The target was RuvA from Eubacteriales, a subunit of the Holliday junction branch migration complex. Its binding site consisted largely of glycine-rich loops and the adjoining helices, a surface with exposed backbone and several lysines.

Target sequence: MYSYIKGTLEERDDLSITVENNGVGYLINMPFALSSELGHLGTEVKVYVYQSVKEDDISLFGFNTKDSKDMFLRLITVNGVGPKVAHSICSQISPEKFAMAVISGNVAALTQVKGLGKKGAERIIVDLKDKMKEESIAGRGKSVAVVEDPKASVDYQISPEADTQVIRDAEDALVMLGYKAELAVEAVAHSYEDGIALEDLIKKSLKAASGGKFA

Starting minibinder, 94 residues: HKLTEKEKALYEAAENFFKAYDAQEDNDDDDDLDIYDAYYDAAEALFDAAEAAHADAKANGEISELADIVLFDPGLTVDEMREKIEEYKKEYGQ

The two are predicted to dock like this:
């Protein structure tokens, strides 16, 4: 229902903010780890939201970026994972680091999140990998960069297969975060540069895909 | 400083969460989805109870140290959270 709320940041507490739009104050669940990036009270902000509707409660969960909200939406698809656990994870690990952990099976990266143990982290990784496989795409072959960089002769550690793996991992990370495969392929291709680290490629690709700048 | 009704509920939610966590970590059957569901349900209930205790303390101009352990202490593993809650329990009895 609500995608985002744009308005004046009127209040910021430990666990929530209030954004006023046209005389309506929206109470949004957003821990300080996320809300600290919104700027000073009295400024105009755009807060991405998830509306949780229960029999006896309607609440808004807030995110500083669309990528953080997309990460949240993926997490709540995991069987048993509720909005409070998912929101807690989003407040403690960035979307790009989360996507990397899932793609690589790095359980230890997820167990650094408060309230998440080894088995819980393993379950999240398995379920999200399974969902990513169901969302596999026909367009991947089109964007695979198998070209060895002409300057790679001075790049002693990078091979054509290594570059291809970084590109595929970045595409998989965007798909895991909810981007369609065609868009993930285009965003990664647009963002790739020689020697780029996977985390940086994912971060740059997410900005390209969420902004729609290249489309 | 006496435990509030909200803090007593938070203790109960924490005990339930640690039981579900232990059951999940001791489980060798990766296909037992009911254990994972129970863990996540207990985690949701834990956060609900902690938020309620935090809000209750704030309404009275106070701080719930028990709620802070769950909500605000950074970087805690589940085992570290358990230790801090057990220390708090020893100080206040119950």
């Amino acid at each position: 229902m609500y995608s985002y709320i744009k308005g004046t940041l009127e209040e910021r507490d430990d666990l929530s903010i209030t954004v006023e739009n046209n005389g309506v104050g929206y109470l949004i669940n957003m821990p300080f780890a996320l809300s600290s990036e919104l700027g000073h009270l009295g400024t105009e902000v755009k807060v991405y939201v998830y509306q949780s509707v229960k029999e006896d409660d309607i609440s808004l969960f807030g995110f500083n970026t669309k990528d953080s909200k997309d990460m949240f939406l993926r997490l709540i698809t995991v069987n048993g994972v509720g909005p409070k656990v998912a929101h807690s994870i989003c407040s403690q690990i960035s979307p790009e680091k989360f996507a990397m952990a899932v793609i690589s099976g790095n359980v230890a990266a997820l167990t650094q999140v408060k309230g998440l143990g080894k088995k819980g982290a393993e379950r999240i990784i398995v379920d999200l990998k399974d969902k990513m496989k169901e969302e596999s795409i026909a367009g991947r072959g089109k964007s695979v960069a198998v070209v060895e960089d002409p300057k790679a002769s001075v790049d002693y550690q990078i091979s054509p297969e290594a570059d291809t793996q970084v590109i595929r991992d970045a595409e998989d990370a965007l798909v895991m975060l909810g981007y369609k495969a065609e868009l993930a392929v285009e965003a990664v291709a647009h963002s790739y540069e020689d020697g780029i680290a996977l985390e940086d490629l994912i971060k740059k690709s997410l900005k390209a895909a969420s902004g729609g700048k290249f489309a | 400083h006496k435990l509030t009704e909200k803090e007593k509920a938070l203790y109960e939610a924490a005990e339930n969460f640690f039981k579900a966590y232990d059951a999940q970590e001791d489980n060798d059957d990766d296909d037992d989805l009911d254990i994972y569901d129970a863990y996540y349900d207990a985690a949701e209930a834990l956060f609900d109870a902690a938020e309620a205790a935090h809000a209750d303390a704030k309404a009275n101009g106070e701080i719930s140290e028990l709620a802070d352990i769950v909500l605000f202490d950074p970087g805690l593993t589940v085992d570290e959270m358990r230790e801090k809650i057990e220390e708090y329990k020893k100080e206040y009895g119950q």

The binder's second helix ran past target Arg123, across the stretch from Asn79 to Ser88, and on to the loop of Asp13, Asp14 and Leu15. Its first helix met target Gly115 and Lys119, while its third and fourth gathered around target Lys114 and Gly115. All structures and binding changes described here were computed, not observed in experiments. Each candidate was made from the best design so far, called the reference, and compared with it.

The first candidate combined Glu44 to Met, in the second helix, with Leu76 to Gln, in a loop, and was predicted to bind more weakly. Glu44 had hydrogen-bonded to the backbone of target Gly82, Lys84 and Val85, and Leu76 had rested against target Lys114. The new complex could not be modelled reliably. Methionine cannot replace a carboxylate's hydrogen bonds, but either edit could have been responsible, and neither was kept.

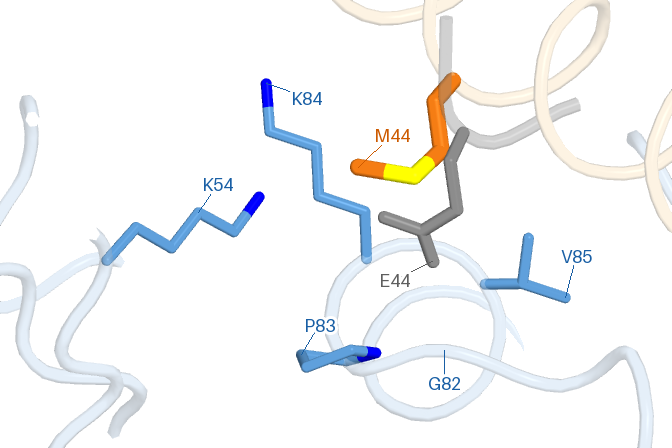
Glu44 to Met near target Gly82, Lys84 and Val85, with the old side chain gray, the new one orange and target residues blue. Only one of the repeated predictions is pictured each time, with dashes for its possible hydrogen bonds; the description keeps to bonds found in a majority of the models.

Glu25 to Arg, in the first helix, was predicted to be very harmful. The glutamate had lain against target Lys119 and hydrogen-bonded to its backbone, whereas the arginine's placement was uncertain. A positive side chain probably suited this lysine-rich patch poorly.

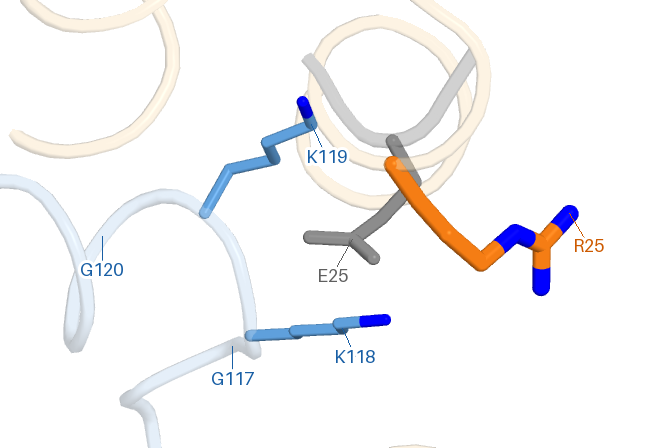
Glu25 to Arg beside target Gly117, Lys118, Lys119 and Gly120.

Tyr36 to Ala, in the second helix, was predicted to be harmless, though no improvement. The tyrosine had touched target Lys119 and Arg123, and alanine retained the contact with Arg123. The ring therefore seemed dispensable, but the reference stayed as it was.

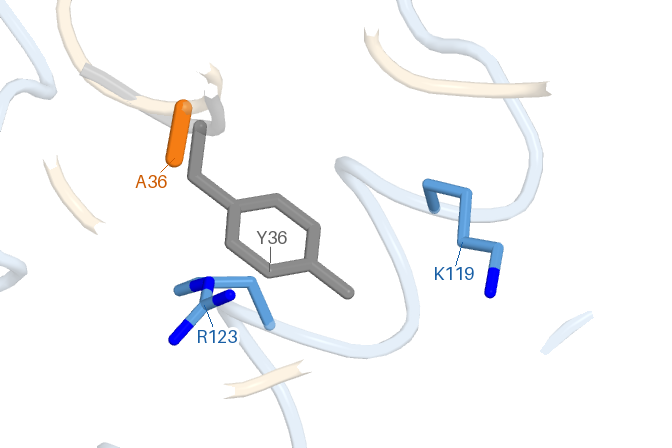
Tyr36 to Ala with target Lys119 and Arg123.

For Phe72 to Tyr, in the third helix, the predicted effect was negative. Phenylalanine had packed against target Asp14 and Leu15. The added hydroxyl may have lacked room or a polar partner, although there was no dependable structure in which to check this.

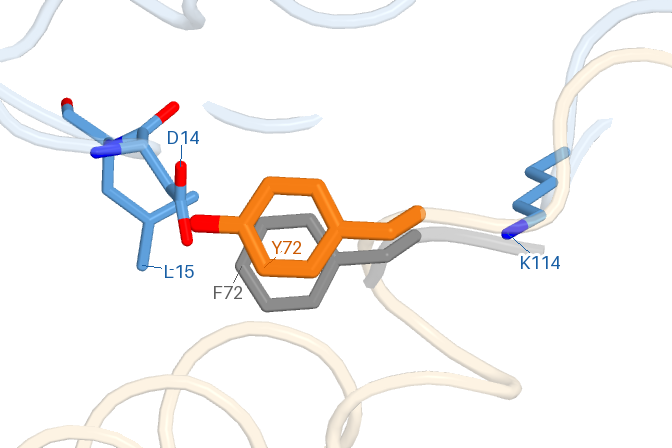
Phe72 to Tyr near target Asp14, Leu15 and Lys114.

Changing the neighbouring Leu71 to Asp gave a candidate predicted to bind far more weakly. Leucine had only grazed target Leu15 and Lys114, and the aspartate could not be placed with confidence. Such light contacts did not explain the size of the loss; a charge here may have disturbed the binder's own packing.

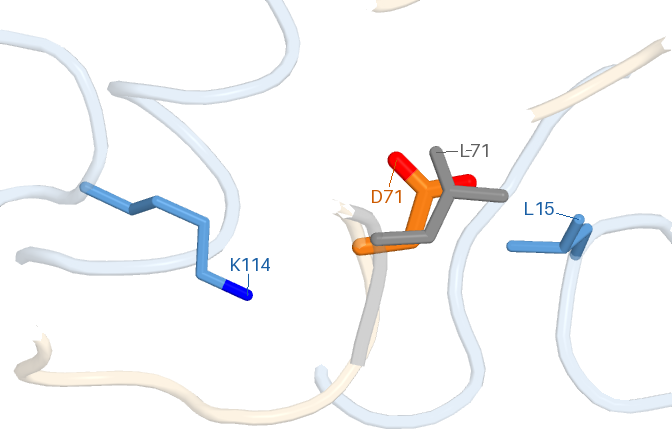
Leu71 to Asp with target Leu15 and Lys114.

Val78 to Ser, in the fourth helix, was predicted to be helpful. Valine had simply leaned on target Gly115, whereas serine hydrogen-bonded to the backbone of both Gly115 and Leu116. A small hydroxyl group appeared to suit this exposed backbone better, even though binder Tyr40 lost its hydrogen bond to target Gly120. This candidate became the reference.

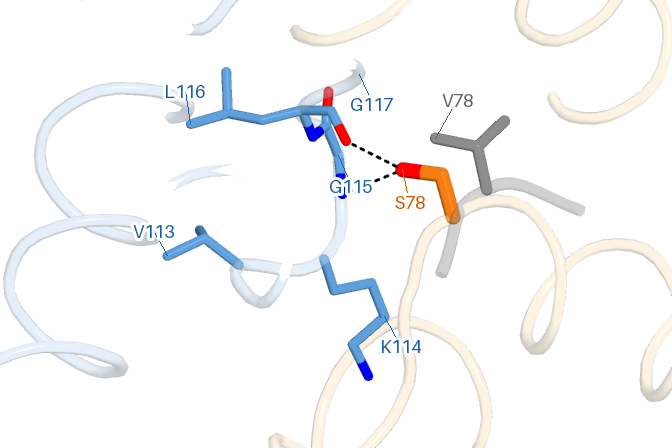
Val78 to Ser beside the target loop from Val113 to Gly117.

The predicted effect of Glu25 to Phe was strongly negative. In the new reference, this first-helix glutamate lay along target Gly117, Lys118 and Lys119 and hydrogen-bonded to the backbone of those lysines. No trustworthy arrangement emerged for phenylalanine, whose ring presumably could not stand in for those bonds.

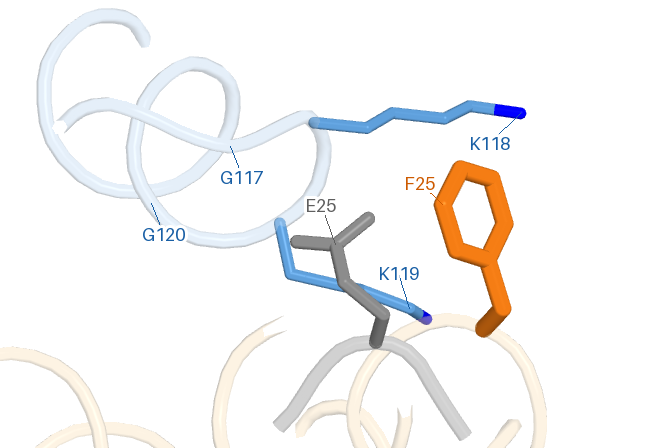
Glu25 to Phe with the target stretch from Gly117 to Gly120.

Asn27 to Phe, in the loop after the first helix, was predicted to be harmful. Asn27 had hydrogen-bonded to target Lys119 through its own backbone, but phenylalanine scarcely reached that lysine, and binder Glu25 stopped packing against it. New contacts from binder Tyr36 to target Lys119 and from binder Tyr39 to target Gly117 evidently did not compensate. The bulky ring may have shifted the loop.

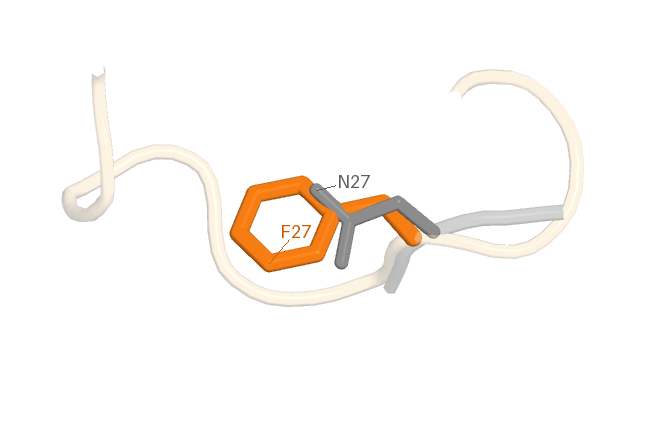
Asn27 to Phe, with no target residue near enough to be drawn.

With Gln24 to Leu, in the first helix, the binder was predicted to bind more tightly. Both residues packed against target Lys119, but leucine may have better matched the hydrocarbon part of that side chain. Binder Asp30 also regained a salt bridge to target Lys119 seen in the starting design, while binder Tyr39 recovered its hydrogen bond to the backbone of target Gly117 and settled against Gly120. Leu24 joined Ser78 in the reference.

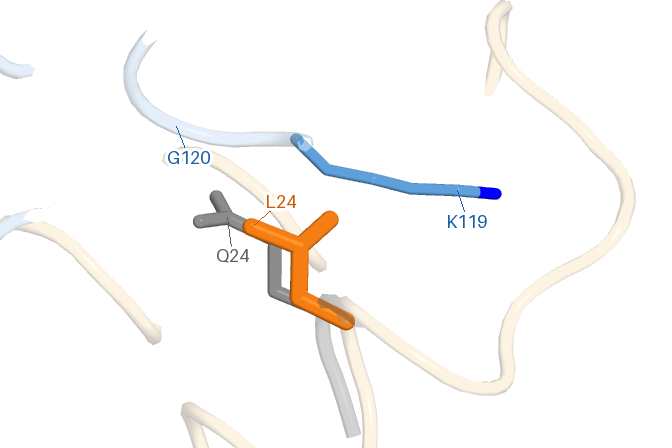
Gln24 to Leu near target Lys119 and Gly120.

Asp30 to Lys, in the loop before the second helix, and Ala55 to Arg, within that helix, were together predicted to be helpful. Position 30 exchanged its salt bridge with target Lys119 for a hydrogen bond from its own backbone to target Arg123. Arg55 reached target Leu15, where alanine had made no lasting contact. The backbone of binder Glu25 also gained a bond to target Lys119, while binder Phe47 lost contact with target Lys84. Neither edit could be credited alone, and both were carried forward.

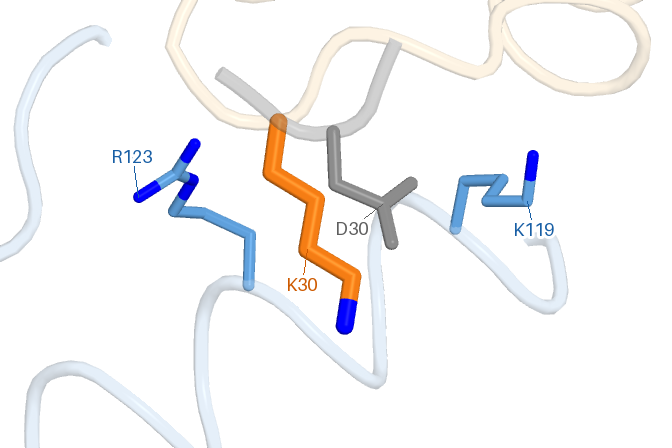
Asp30 to Lys with target Lys119 and Arg123.

Tyr40 to Asn, in the second helix, had a neutral predicted effect and was not kept. Tyrosine had covered target Gly80, Val81 and Arg123 and, in this reference, bonded to the backbone of Gly120. Asparagine still touched Gly80 and took over a hydrogen bond to target Gly82 from binder Glu44. Binder Tyr39 lost its contacts with target Gly117 and Gly120, but binder Leu33 reached target Asn79 and binder Lys58 paired with target Asp14. The gains and losses apparently balanced.

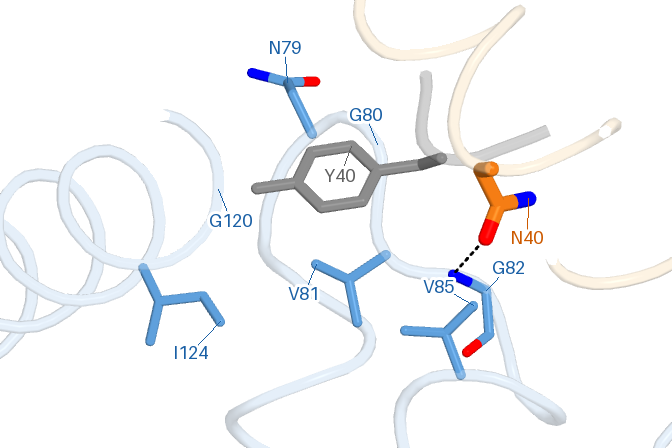
Tyr40 to Asn near target Gly80, Val81, Gly82 and Gly120.

A candidate carrying Phe47 to Asp, in the second helix, and Thr77 to Asn, in the loop before the fourth, was predicted to bind much more weakly. The ring had sat on target Val85 and Ser88, whereas aspartate only brushed Lys84 and Ser88. Binder Glu44 lost its hold on target Gly82, as did binder Tyr39 on target Gly120. Position 77 touched target Gln112 before and after, so the lost hydrophobic packing was the likelier cause, though it was not tested alone.

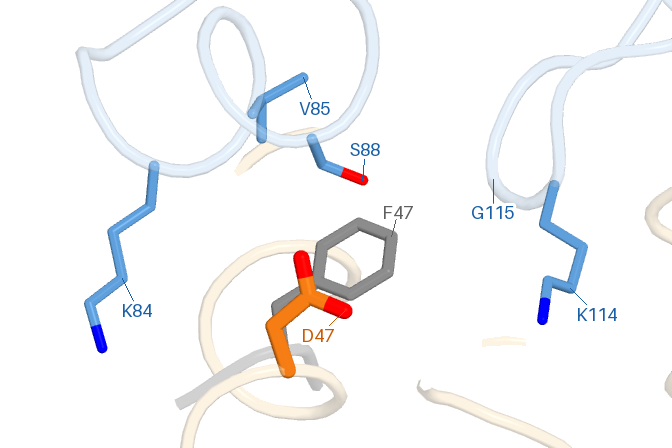
Phe47 to Asp beside target Lys84, Val85 and Ser88.

Pairing Asn27 to Ser with Asp48 to Asn was predicted to be harmless, and the reference did not change. In the loop, serine preserved the backbone hydrogen bond to target Lys119 that phenylalanine had lost. In the second helix, Asn48 still lay against target Lys84, without the salt bridge. That charge may have been expendable because binder Glu51 also paired with the same lysine.

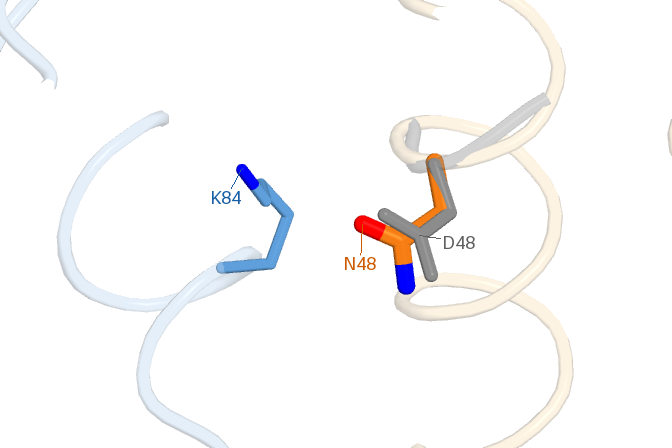
Asp48 to Asn with target Lys84.

For Lys58 to Asn, in the second helix, combined with Met81 to Val, in the fourth, the predicted effect was negative. The salt bridge from Lys58 to target Asp13 gave way to a marginal contact with Asp14. Valine, like methionine, touched target Lys114. The missing charge pair offered the more visible explanation, but the shorter, branched valine could also have mattered.

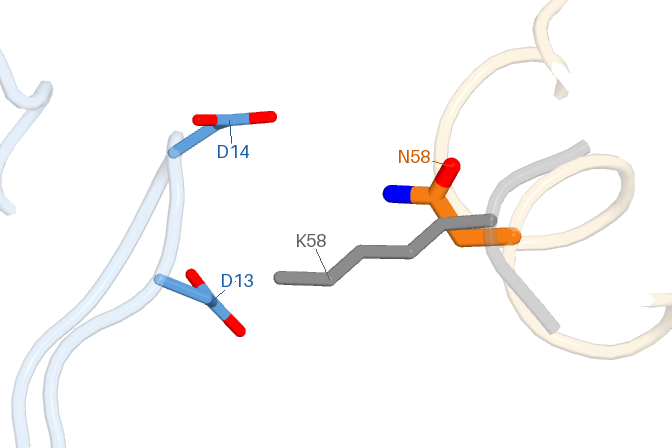
Lys58 to Asn near target Asp13 and Asp14.

Val70 to Asn, in the third helix, was predicted to be very harmful. Its own backbone hydrogen bond to target Lys114 survived, but that of binder Ile69 disappeared. Binder Tyr39 lost contact with target Gly117 and Gly120, while binder Phe47 returned to target Lys84. Valine may have supplied hydrophobic packing that held the binder's backbone in place around target Lys114.

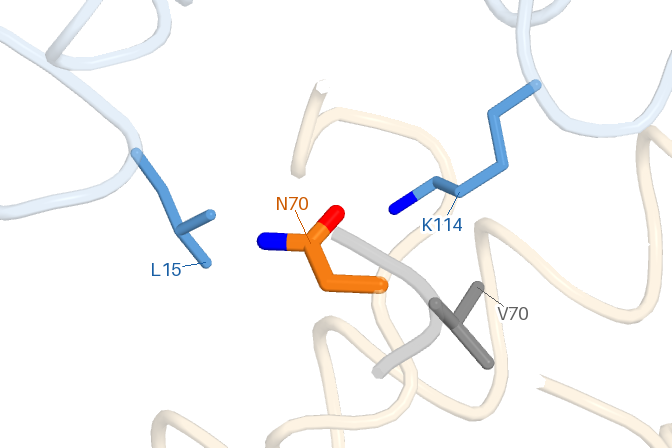
Val70 to Asn with target Leu15 and Lys114.

Asp26 to Ala, in the first helix, left predicted binding about the same and was not adopted. Aspartate had no persistent contact with the target, and alanine only skimmed target Lys119, consistent with a position at the edge of the interface.

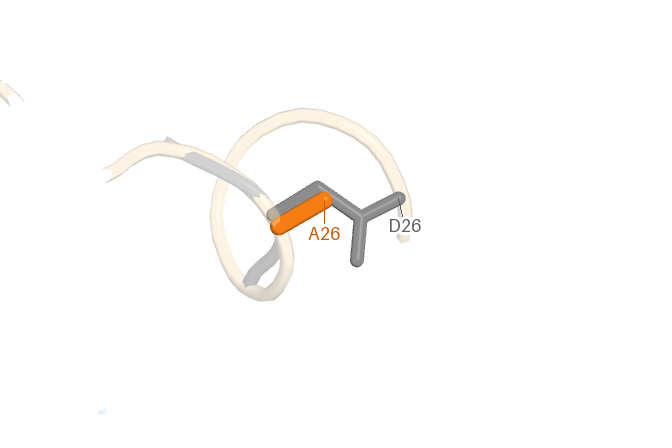
Asp26 to Ala, with no target residue close enough to be shown.

With Glu25 to Met, the binder was predicted to bind more weakly. Methionine still packed against target Lys118 and Lys119, but the hydrogen bonds to them and the contact with Gly117 were gone. Elsewhere, binder Tyr40 gained packing on target Gly120, and binder Lys58 lost its bridge to target Asp13. The penalty was smaller than with arginine or phenylalanine, yet all these results suggested a need for the carboxylate.

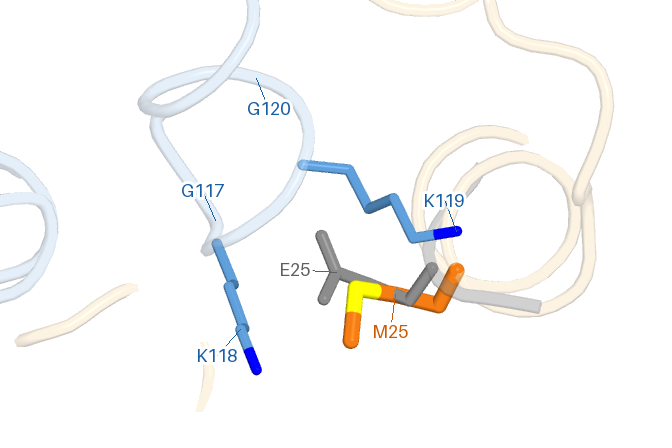
Glu25 to Met beside target Gly117, Lys118 and Lys119.

Tyr40 to Asp was predicted to be harmless, without improving on the reference. Like asparagine, aspartate kept the contact with target Gly80, gave up the tyrosine's others and replaced binder Glu44 in bonding to target Gly82. Binder Tyr39 again lost target Gly117 and Gly120. Possibly in compensation, binder Leu33 met target Asn79, binder Phe47 met target Lys84, and Glu44 formed a salt bridge with target Lys54.

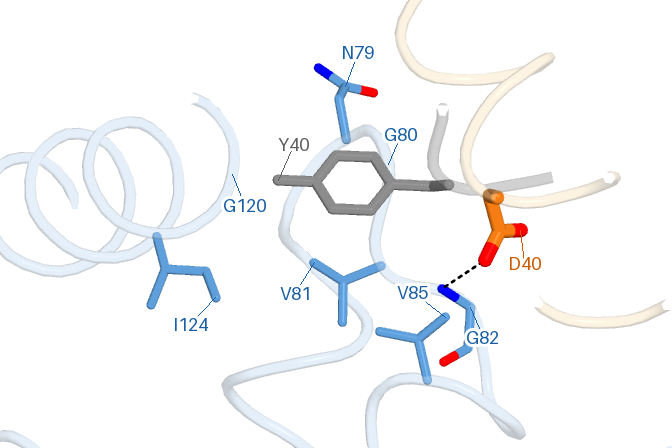
Tyr40 to Asp near target Asn79, Gly80, Gly82 and Gly120.

The best design overall carried Gln24 to Leu, Asp30 to Lys, Ala55 to Arg and Val78 to Ser. It was predicted to bind far more tightly than the starting design, and its interface was modelled with confidence.

Final sequence: HKLTEKEKALYEAAENFFKAYDALEDNDDKDDLDIYDAYYDAAEALFDAAEAAHRDAKANGEISELADIVLFDPGLTSDEMREKIEEYKKEYGQ

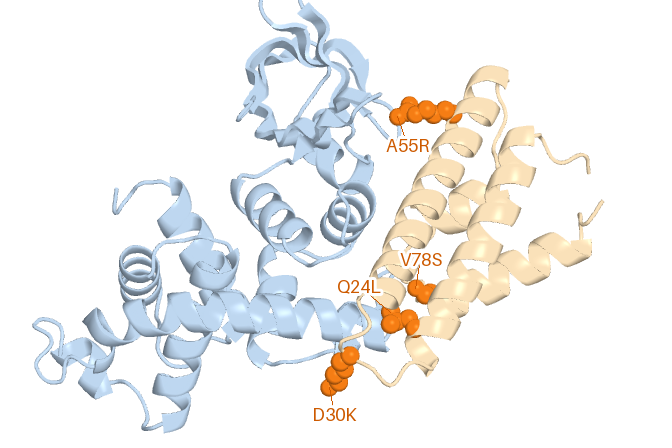
The final complex, with the target pale blue, the binder pale orange and side chains that differ from the start as orange spheres.

Taken together, the predictions favored a binder that offered hydrogen bonds to the target's exposed backbone: glutamate at binder position 25 for target Lys118 and Lys119, and serine at 78 for target Gly115 and Leu116. They also favored hydrophobic side chains, with binder Leu24 against target Lys119 and binder Val70, Leu71 and Phe72 near target Leu15 and Lys114. Paired edits gave less certain support for binder Glu44 at the backbone around target Lys84, binder Phe47 over target Val85, binder Lys58 opposite target Asp13, and the combination of Lys30 and Arg55.

Binder positions 26, 36, 40 and 48 tolerated the smaller or uncharged replacements tried, and position 27 accepted a small polar residue. The changes to avoid, by these predictions, were replacing Glu25, putting a bulky ring at 27, and adding polarity or charge at 70 to 72 or, probably, at 47.